# Mutating a nanobody against an HNH domain-containing protein

The target, an HNH domain-containing protein: MDQEGLLFPKSGTKKKRKKHMKSILSGDQPGICYLCGSRQRIEDHHIFFGTGSRTKSEEYGMKAHLCADCHREGPEAVHRYREADLYLKRTAQRQFEKNHTRQQFREIFGKSYLE

The starting nanobody, numbered sequentially along its chain: QVQLVESGGGLVQPGGSLRLSCVASGFTFSEKPRLWMGWFRQAPGKEREGLSRINPVLGSKTSYSDSVKGRFTISRDNAKNTVYLQMNSLKPEDTAVYYCARGDNNRGSPEDYIYWGQGTQVTVSS

In silico complex, binder last:
Amino acid sequence: MDQEGLLFPKSGTKKKRKKHMKSILSGDQPGICYLCGSRQRIEDHHIFFGTGSRTKSEEYGMKAHLCADCHREGPEAVHRYREADLYLKRTAQRQFEKNHTRQQFREIFGKSYLE
Amino acid sequence: QVQLVESGGGLVQPGGSLRLSCVASGFTFSEKPRLWMGWFRQAPGKEREGLSRINPVLGSKTSYSDSVKGRFTISRDNAKNTVYLQMNSLKPEDTAVYYCARGDNNRGSPEDYIYWGQGTQVTVSS
Repeated sequence: MDQEGLLFPKSGTKKKRKKHMKSILSGDQPGICYLCGSRQRIEDHHIFFGTGSRTKSEEYGMKAHLCADCHREGPEAVHRYREADLYLKRTAQRQFEKNHTRQQFREIFGKSYLE
Repeated sequence: QVQLVESGGGLVQPGGSLRLSCVASGFTFSEKPRLWMGWFRQAPGKEREGLSRINPVLGSKTSYSDSVKGRFTISRDNAKNTVYLQMNSLKPEDTAVYYCARGDNNRGSPEDYIYWGQGTQVTVSS
């Protein structure tokens, strides 16, 4: 816990993981939209959400950096357009399955997006 | 090996229309994020200029230069791995070699595009 040497948490543990866990999406970078490459108004997007899966999503880096247009505002934003949402889910699942099975993906995230 | 092959050029009268196609091989449009396909042209004695670009994953994420906005429309068909440029209301000033290109970032300048087609000639003349 070297980065927190000036902090005095009495429990001696970090309460929460830092938000610089690497995304599972190859090429995702802070400050750059994963889908379009814009550097403006970048927001955090959670690729999978639901009450039971948030901790696992954070553990596996199931997130992307998206500009506001691709995240919420544009006509093909992931919050408005199912195909953009599915593109991210499928891409994340392919990366997950490099080291895990499809059955493991179903158990953690509820269904498969690749069949 | 990435290849881009343009087609659909030719001779057309002012006010006419042409549709250019660019077939890509060696990659698929959806396999990479931030992939942009663009159309460029170069007239004799002039620098290569960017005309339009599209993000094939998003489809509606497009941009146009002021010189062609409203007359040209970029589109794609991911199943055919092809990008199109519909050119309407053609003018003699549109005479040029037209190039398809692929870039891996959001910038639209010719130097930001990595792979280029061989070009197809468009001549607008009476």

All structures and binding effects here come from computed models of the complex, with nothing measured.

Step 1. What happens with tyrosine in place of the binder's Val57, in CDR2? Prediction: computed binding goes down sharply. Valine rests against target Tyr87, and the mutant has no reliable binding pose. An aromatic ring may be too bulky for this spot.

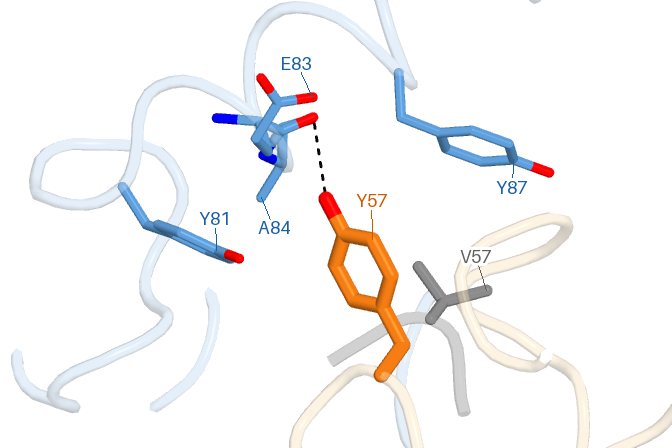
Tyrosine in place of Val57, with the old side chain gray, the new one orange and target residues, including Ala84 and Tyr87, blue. Dashes in these pictures mark polar contacts in a single prediction; only those that persist from model to model count as bonds in the text.

Step 2. How does the binder fare with tryptophan in place of Lys32 in CDR1 and leucine in place of Asn106 in CDR3? Prediction: computed binding falls a long way. Lys32 only grazes target Tyr87, while Asn106 sits against target Gly37. The double mutant cannot be placed with confidence, and neither mutation can be singled out.

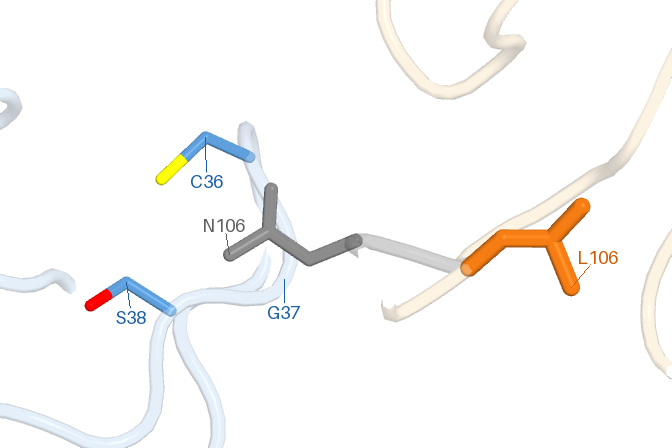
Leucine in place of Asn106, with target Cys36, Gly37 and Ser38.

Step 3. What about lysine in place of Arg34 and serine in place of Trp36, both in CDR1? Prediction: computed binding drops steeply. Arg34 hydrogen-bonds to the target backbone at Gly27 and Cys33, and Trp36 does so at Cys36. Lysine keeps the charge but lacks arginine's flat, branched tip, and serine is far shorter than tryptophan. Either difference might explain why no convincing complex emerges.

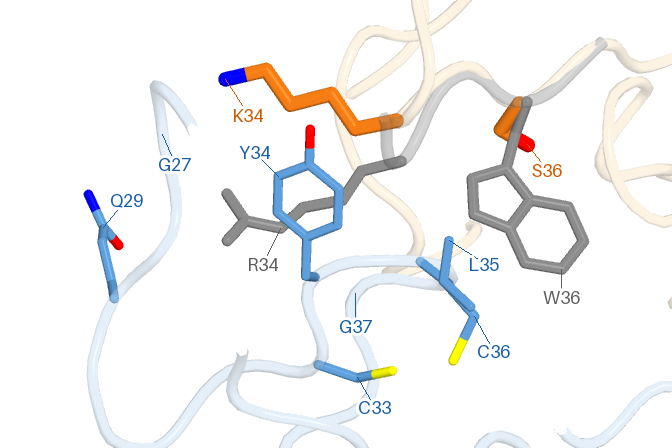
Lysine in place of Arg34 and serine in place of Trp36, overlaid on the earlier pose, with target Gly27, Cys33 and Cys36.

Step 4. What does lysine in place of Leu58 do in CDR2? Prediction: computed binding goes far down. Leucine lies against target Leu35 and Glu76. Lysine could in principle pair with the glutamate, but the mutant finds no dependable pose, perhaps because a charge sits poorly beside the hydrophobic Leu35.

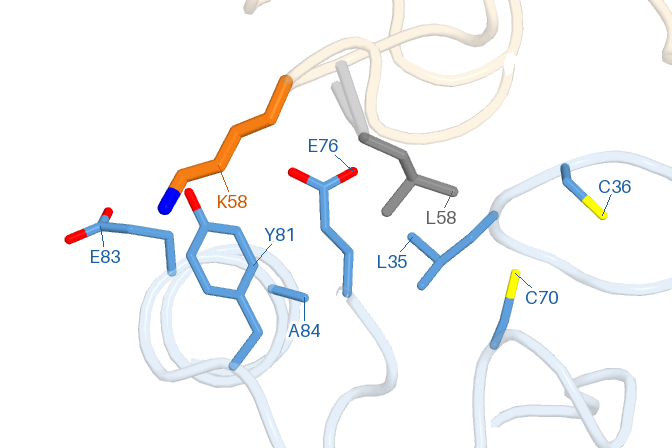
Lysine in place of Leu58, overlaid on the earlier pose, with target Leu35, Glu76 and Ala84.

Step 5. And glutamine in place of the binder's Arg34? Prediction: a large drop in computed binding. Besides its hydrogen bonds, arginine touches target Ile32, Tyr34 and Gly37. With the shorter, neutral glutamine, the complex is too uncertain to show what replaces those contacts. The starting design is still the running best.

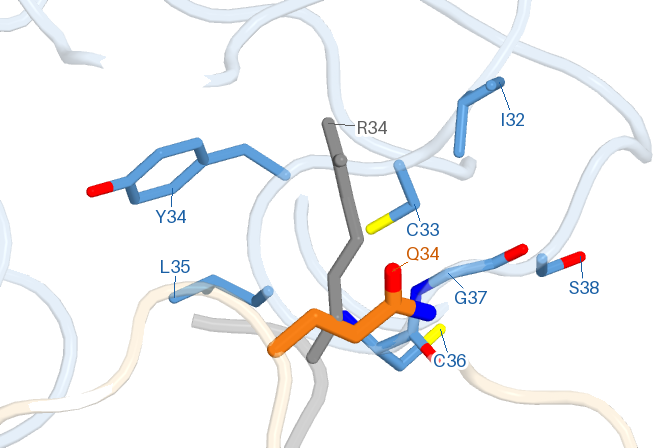
Glutamine in place of Arg34, overlaid on the earlier pose, with target Ile32 through Ser38.

Step 6. What comes of leucine in place of Asn55, in CDR2? Prediction: computed binding goes up. Asparagine's hydrogen bond to the backbone of target Leu35 gives way to packing against target Cys36, while the binder's Arg34 loses touch with target Ile32. Nonpolar contact seems to suit this patch better than the polar bond does. Leu55 joins the running best.

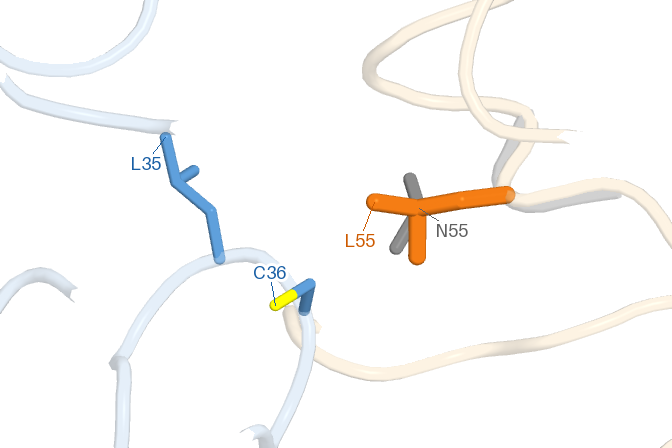
Leucine in place of Asn55, with target Leu35 and Cys36.

Step 7. What follows from asparagine in place of Pro33 in CDR1 and serine in place of Val57 in CDR2? Prediction: computed binding plunges. The original residues each meet an aromatic ring, Pro33 at target Tyr34 and Val57 at target Tyr87. The mutant has no trustworthy pose. Polar replacements plausibly pack less well on those rings, though their separate effects are unknown.

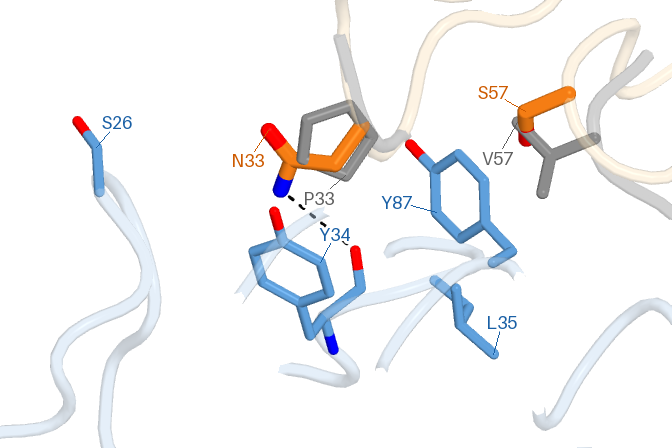
Asparagine in place of Pro33 and serine in place of Val57, with target Tyr34 and Tyr87.

Step 8. How about asparagine in place of the binder's Arg34? Prediction: computed binding stays about level. Asparagine lacks arginine's hydrogen bonds and only brushes target Tyr34 through Gly37. Other binder residues may compensate: Pro33 now touches target Leu35, and Asn106 hydrogen-bonds to the backbone of target Cys36. The contacts do not explain why the similar glutamine fares so differently, although that step lacks Leu55. Arg34 stays.

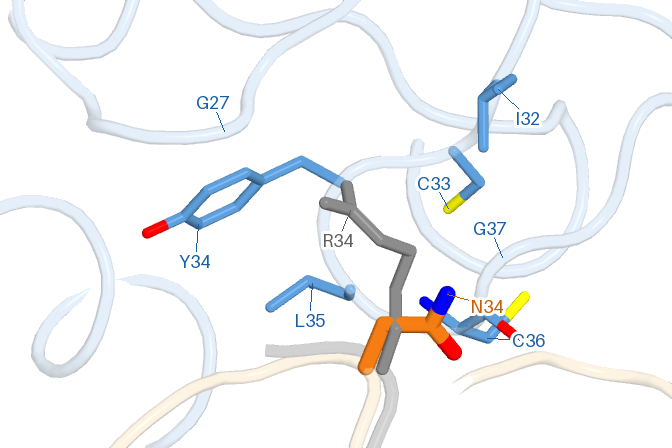
Asparagine in place of Arg34, with target Gly27 and Ile32 through Gly37.

Step 9. What is the effect of tyrosine in place of Asn106, in CDR3? Prediction: computed binding hardly moves. Contact spreads from target Gly37 to Cys36 and Ser38 as well. There appears to be room for a ring but little reward for it, and the running best keeps Asn106.

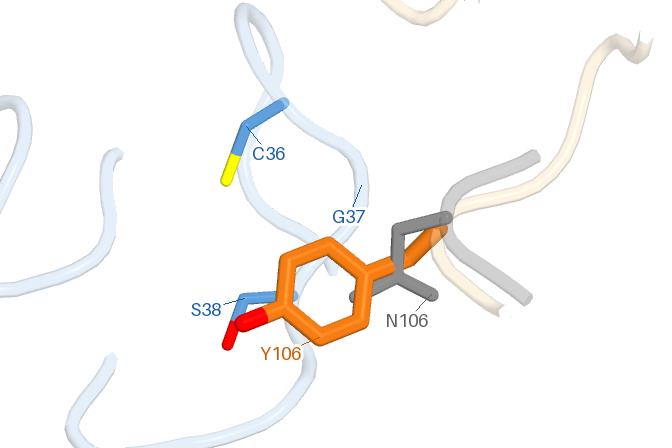
Tyrosine in place of Asn106, with target Cys36, Gly37 and Ser38.

Step 10. What if CDR2 has valine in place of Leu55? Prediction: computed binding goes down. Leucine presses against target Cys36, whereas valine only skims it and Leu35. The backbone hydrogen bond of the binder's Arg34 also shifts from target Leu35 to Tyr34. Valine is nonpolar too but one carbon shorter, which suggests that reach matters here.

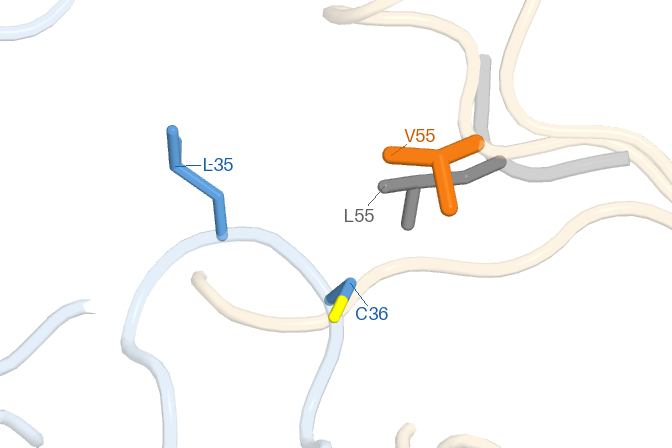
Valine in place of Leu55, with target Leu35 and Cys36.

Step 11. What about proline in place of Arg34 in CDR1, with glycine in place of Ser60 in CDR2? Prediction: computed binding declines. Proline still meets target Cys36 and Gly37, but it cannot donate hydrogen bonds, and those to target Gly27 and Leu35 disappear. Glycine gives up serine's bonds to target Glu76. Either loss could contribute, despite new packing by the binder's Pro33 against target Leu35 and Tyr87.

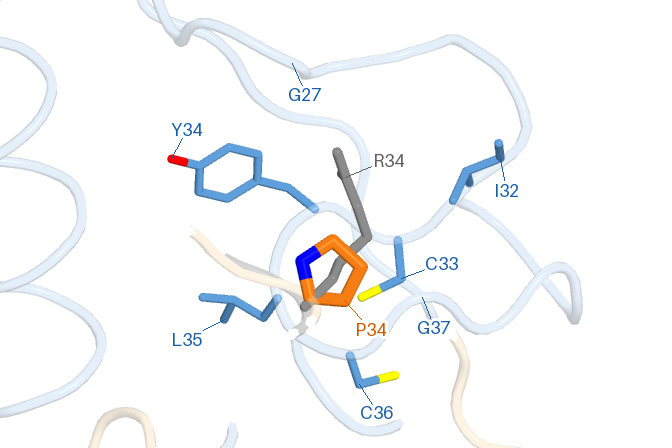
Proline in place of Arg34, with target Gly27, Leu35, Cys36 and Gly37.

Step 12. How does CDR2 take phenylalanine in place of Leu58 and tyrosine in place of Lys61? Prediction: computed binding falls sharply. Phenylalanine keeps leucine's contacts and adds target Ala84 and Tyr87. Tyrosine touches target Cys70 and Glu76, but lysine's contact with target Cys36 and its salt bridge to Asp69 are gone. The lost charge pair is a plausible cause, though the bulk at position 58 could also matter.

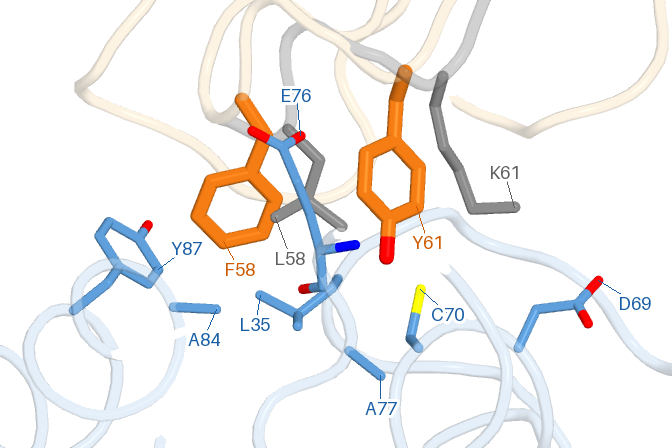
Phenylalanine in place of Leu58 and tyrosine in place of Lys61, with target Asp69, Glu76, Ala84 and Tyr87.

Step 13. What do serine in place of Lys32 in CDR1 and threonine in place of Ser60 in CDR2 do together? Prediction: computed binding rises. Position 32 remains at the fringe of target Tyr87. Threonine adds a methyl group and keeps the side-chain hydrogen bond to target Glu76, although backbone bonds to that residue from binder positions 59 and 60 are lost. Leu58 of the binder shifts from target Glu76 to Ala84, its Lys61 gains target Glu76, and its Asn106 gains target Ser38. This repacking may explain the gain, which belongs to the pair. Both mutations enter the running best.

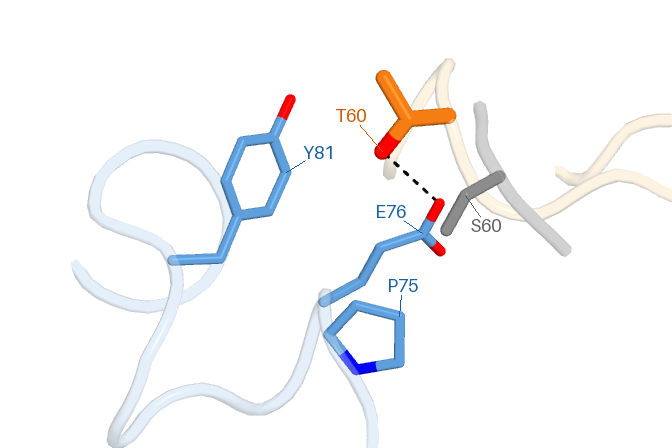
Threonine in place of Ser60, with target Pro75, Glu76 and Tyr81.

Step 14. What happens with threonine in place of Ser109, in CDR3? Prediction: computed binding is essentially unchanged. Neither residue makes lasting contact with the target, so the extra methyl group probably has nothing to meet there. Ser109 is retained.

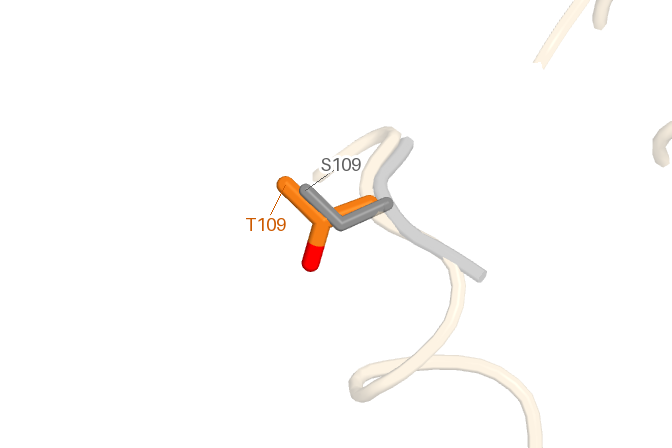
Threonine in place of Ser109, with no target residue near enough to draw.

Step 15. And leucine in place of Trp36 in CDR1, with histidine in place of Asn106 in CDR3? Prediction: computed binding goes down heavily. Neither new residue stays in contact with the target. Tryptophan's hydrogen bond to the backbone of target Cys36, which leucine's side chain cannot make, disappears along with asparagine's packing at target Gly37 and Ser38. The binder's Arg34 and Leu55 also lose contacts with target Leu35, suggesting a looser hold on the whole loop.

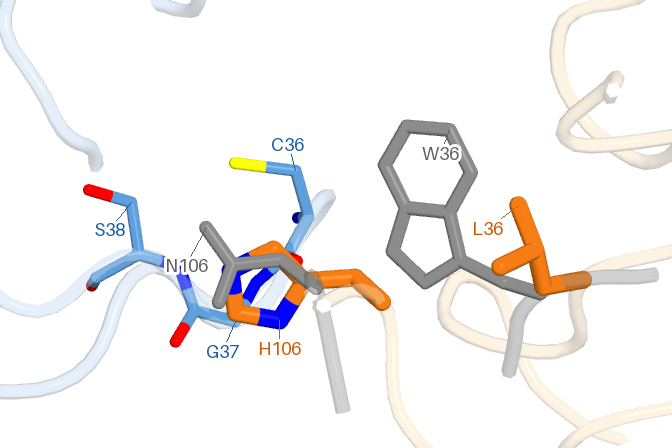
Leucine in place of Trp36 and histidine in place of Asn106, with target Cys36, Gly37 and Ser38.

Step 16. How does the binder respond to tyrosine in place of Arg34 and valine in place of Thr60? Prediction: a steep fall in computed binding. Arginine hydrogen-bonds to target Gly27 and threonine to target Glu76. Valine has threonine's shape without its hydroxyl, and tyrosine puts a rigid ring where a flexible chain lay. No reliable complex is modelled, and this step alone cannot separate the two.

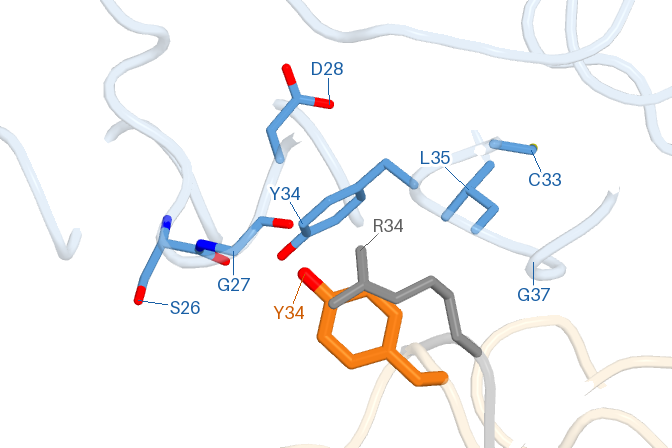
Tyrosine in place of the binder's Arg34, overlaid on the earlier pose, with target Gly27, Tyr34 and Leu35.

Step 17. What does tyrosine in place of the binder's Arg34 do alone? Prediction: computed binding again drops sharply. The pose is uncertain even with Thr60 intact, so tyrosine suffices for a large loss and the effect of valine remains unknown. The ring may fit poorly where arginine runs along target Cys33 through Gly37.

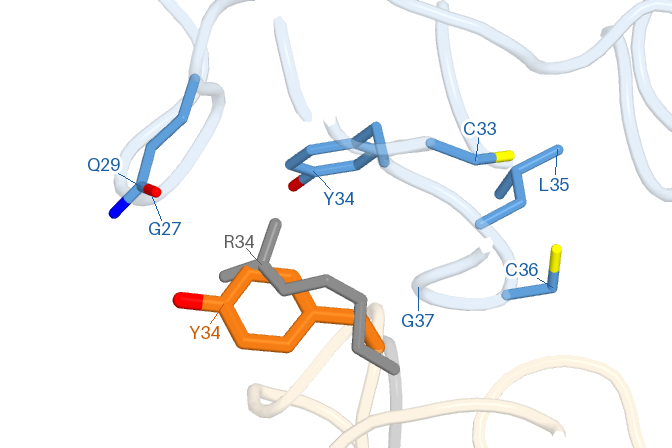
Tyrosine in place of the binder's Arg34, with target Gly27 and Cys33 through Gly37.

Step 18. What if CDR2 regains its starting residues, with asparagine in place of Leu55 and serine in place of Thr60? Prediction: computed binding goes far down. Serine recovers its backbone hydrogen bond to target Glu76, but asparagine scarcely reaches target Leu35, whereas leucine packs against both Leu35 and Cys36. The binder's Lys61 also loses target Cys70. Step 6 suggests that removing leucine accounts for at least part of the drop.

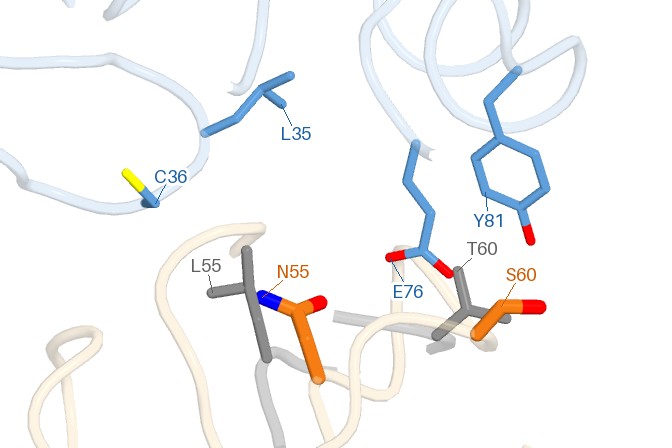
Asparagine in place of Leu55 and serine in place of Thr60, with target Leu35, Cys36 and Glu76.

The best design overall comes from step 13 and carries Ser32, Leu55 and Thr60. Its computed binding is far above that of the starting nanobody, and its interface is predicted with moderate confidence.

Its sequence: QVQLVESGGGLVQPGGSLRLSCVASGFTFSESPRLWMGWFRQAPGKEREGLSRILPVLGTKTSYSDSVKGRFTISRDNAKNTVYLQMNSLKPEDTAVYYCARGDNNRGSPEDYIYWGQGTQVTVSS

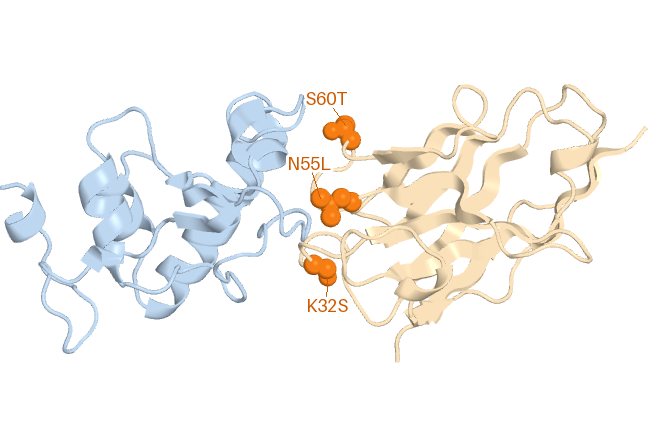
The whole final complex, with the target pale blue, the binder pale orange and the side chains that differ from the start as orange spheres.

What does this target want from a binder? The predictions favor a hold on the target loop from Cys33 to Ser38 that combines hydrogen bonds to its backbone with nonpolar packing. The binder's Arg34 and Trp36 supply the bonds. At position 55, a nonpolar side chain with enough reach is favored, with leucine ahead of both asparagine and valine. Arginine is replaceable at 34, since asparagine does about as well, but glutamine and tyrosine are best avoided. Position 106 accepts asparagine or tyrosine.

Facing the target's acidic residues, the favored binder has a hydroxyl at position 60 for Glu76 (threonine, in company with Ser32) and a positive charge at 61 for Asp69. Modest nonpolar side chains complete the interface: Pro33 against target Tyr34, Val57 against target Tyr87 and Leu58 against target Ala84. The models argue against tyrosine at 57 and lysine at 58. The preferences at binder positions 33, 36, 60 and 61 are less certain, because they rest only on paired mutations.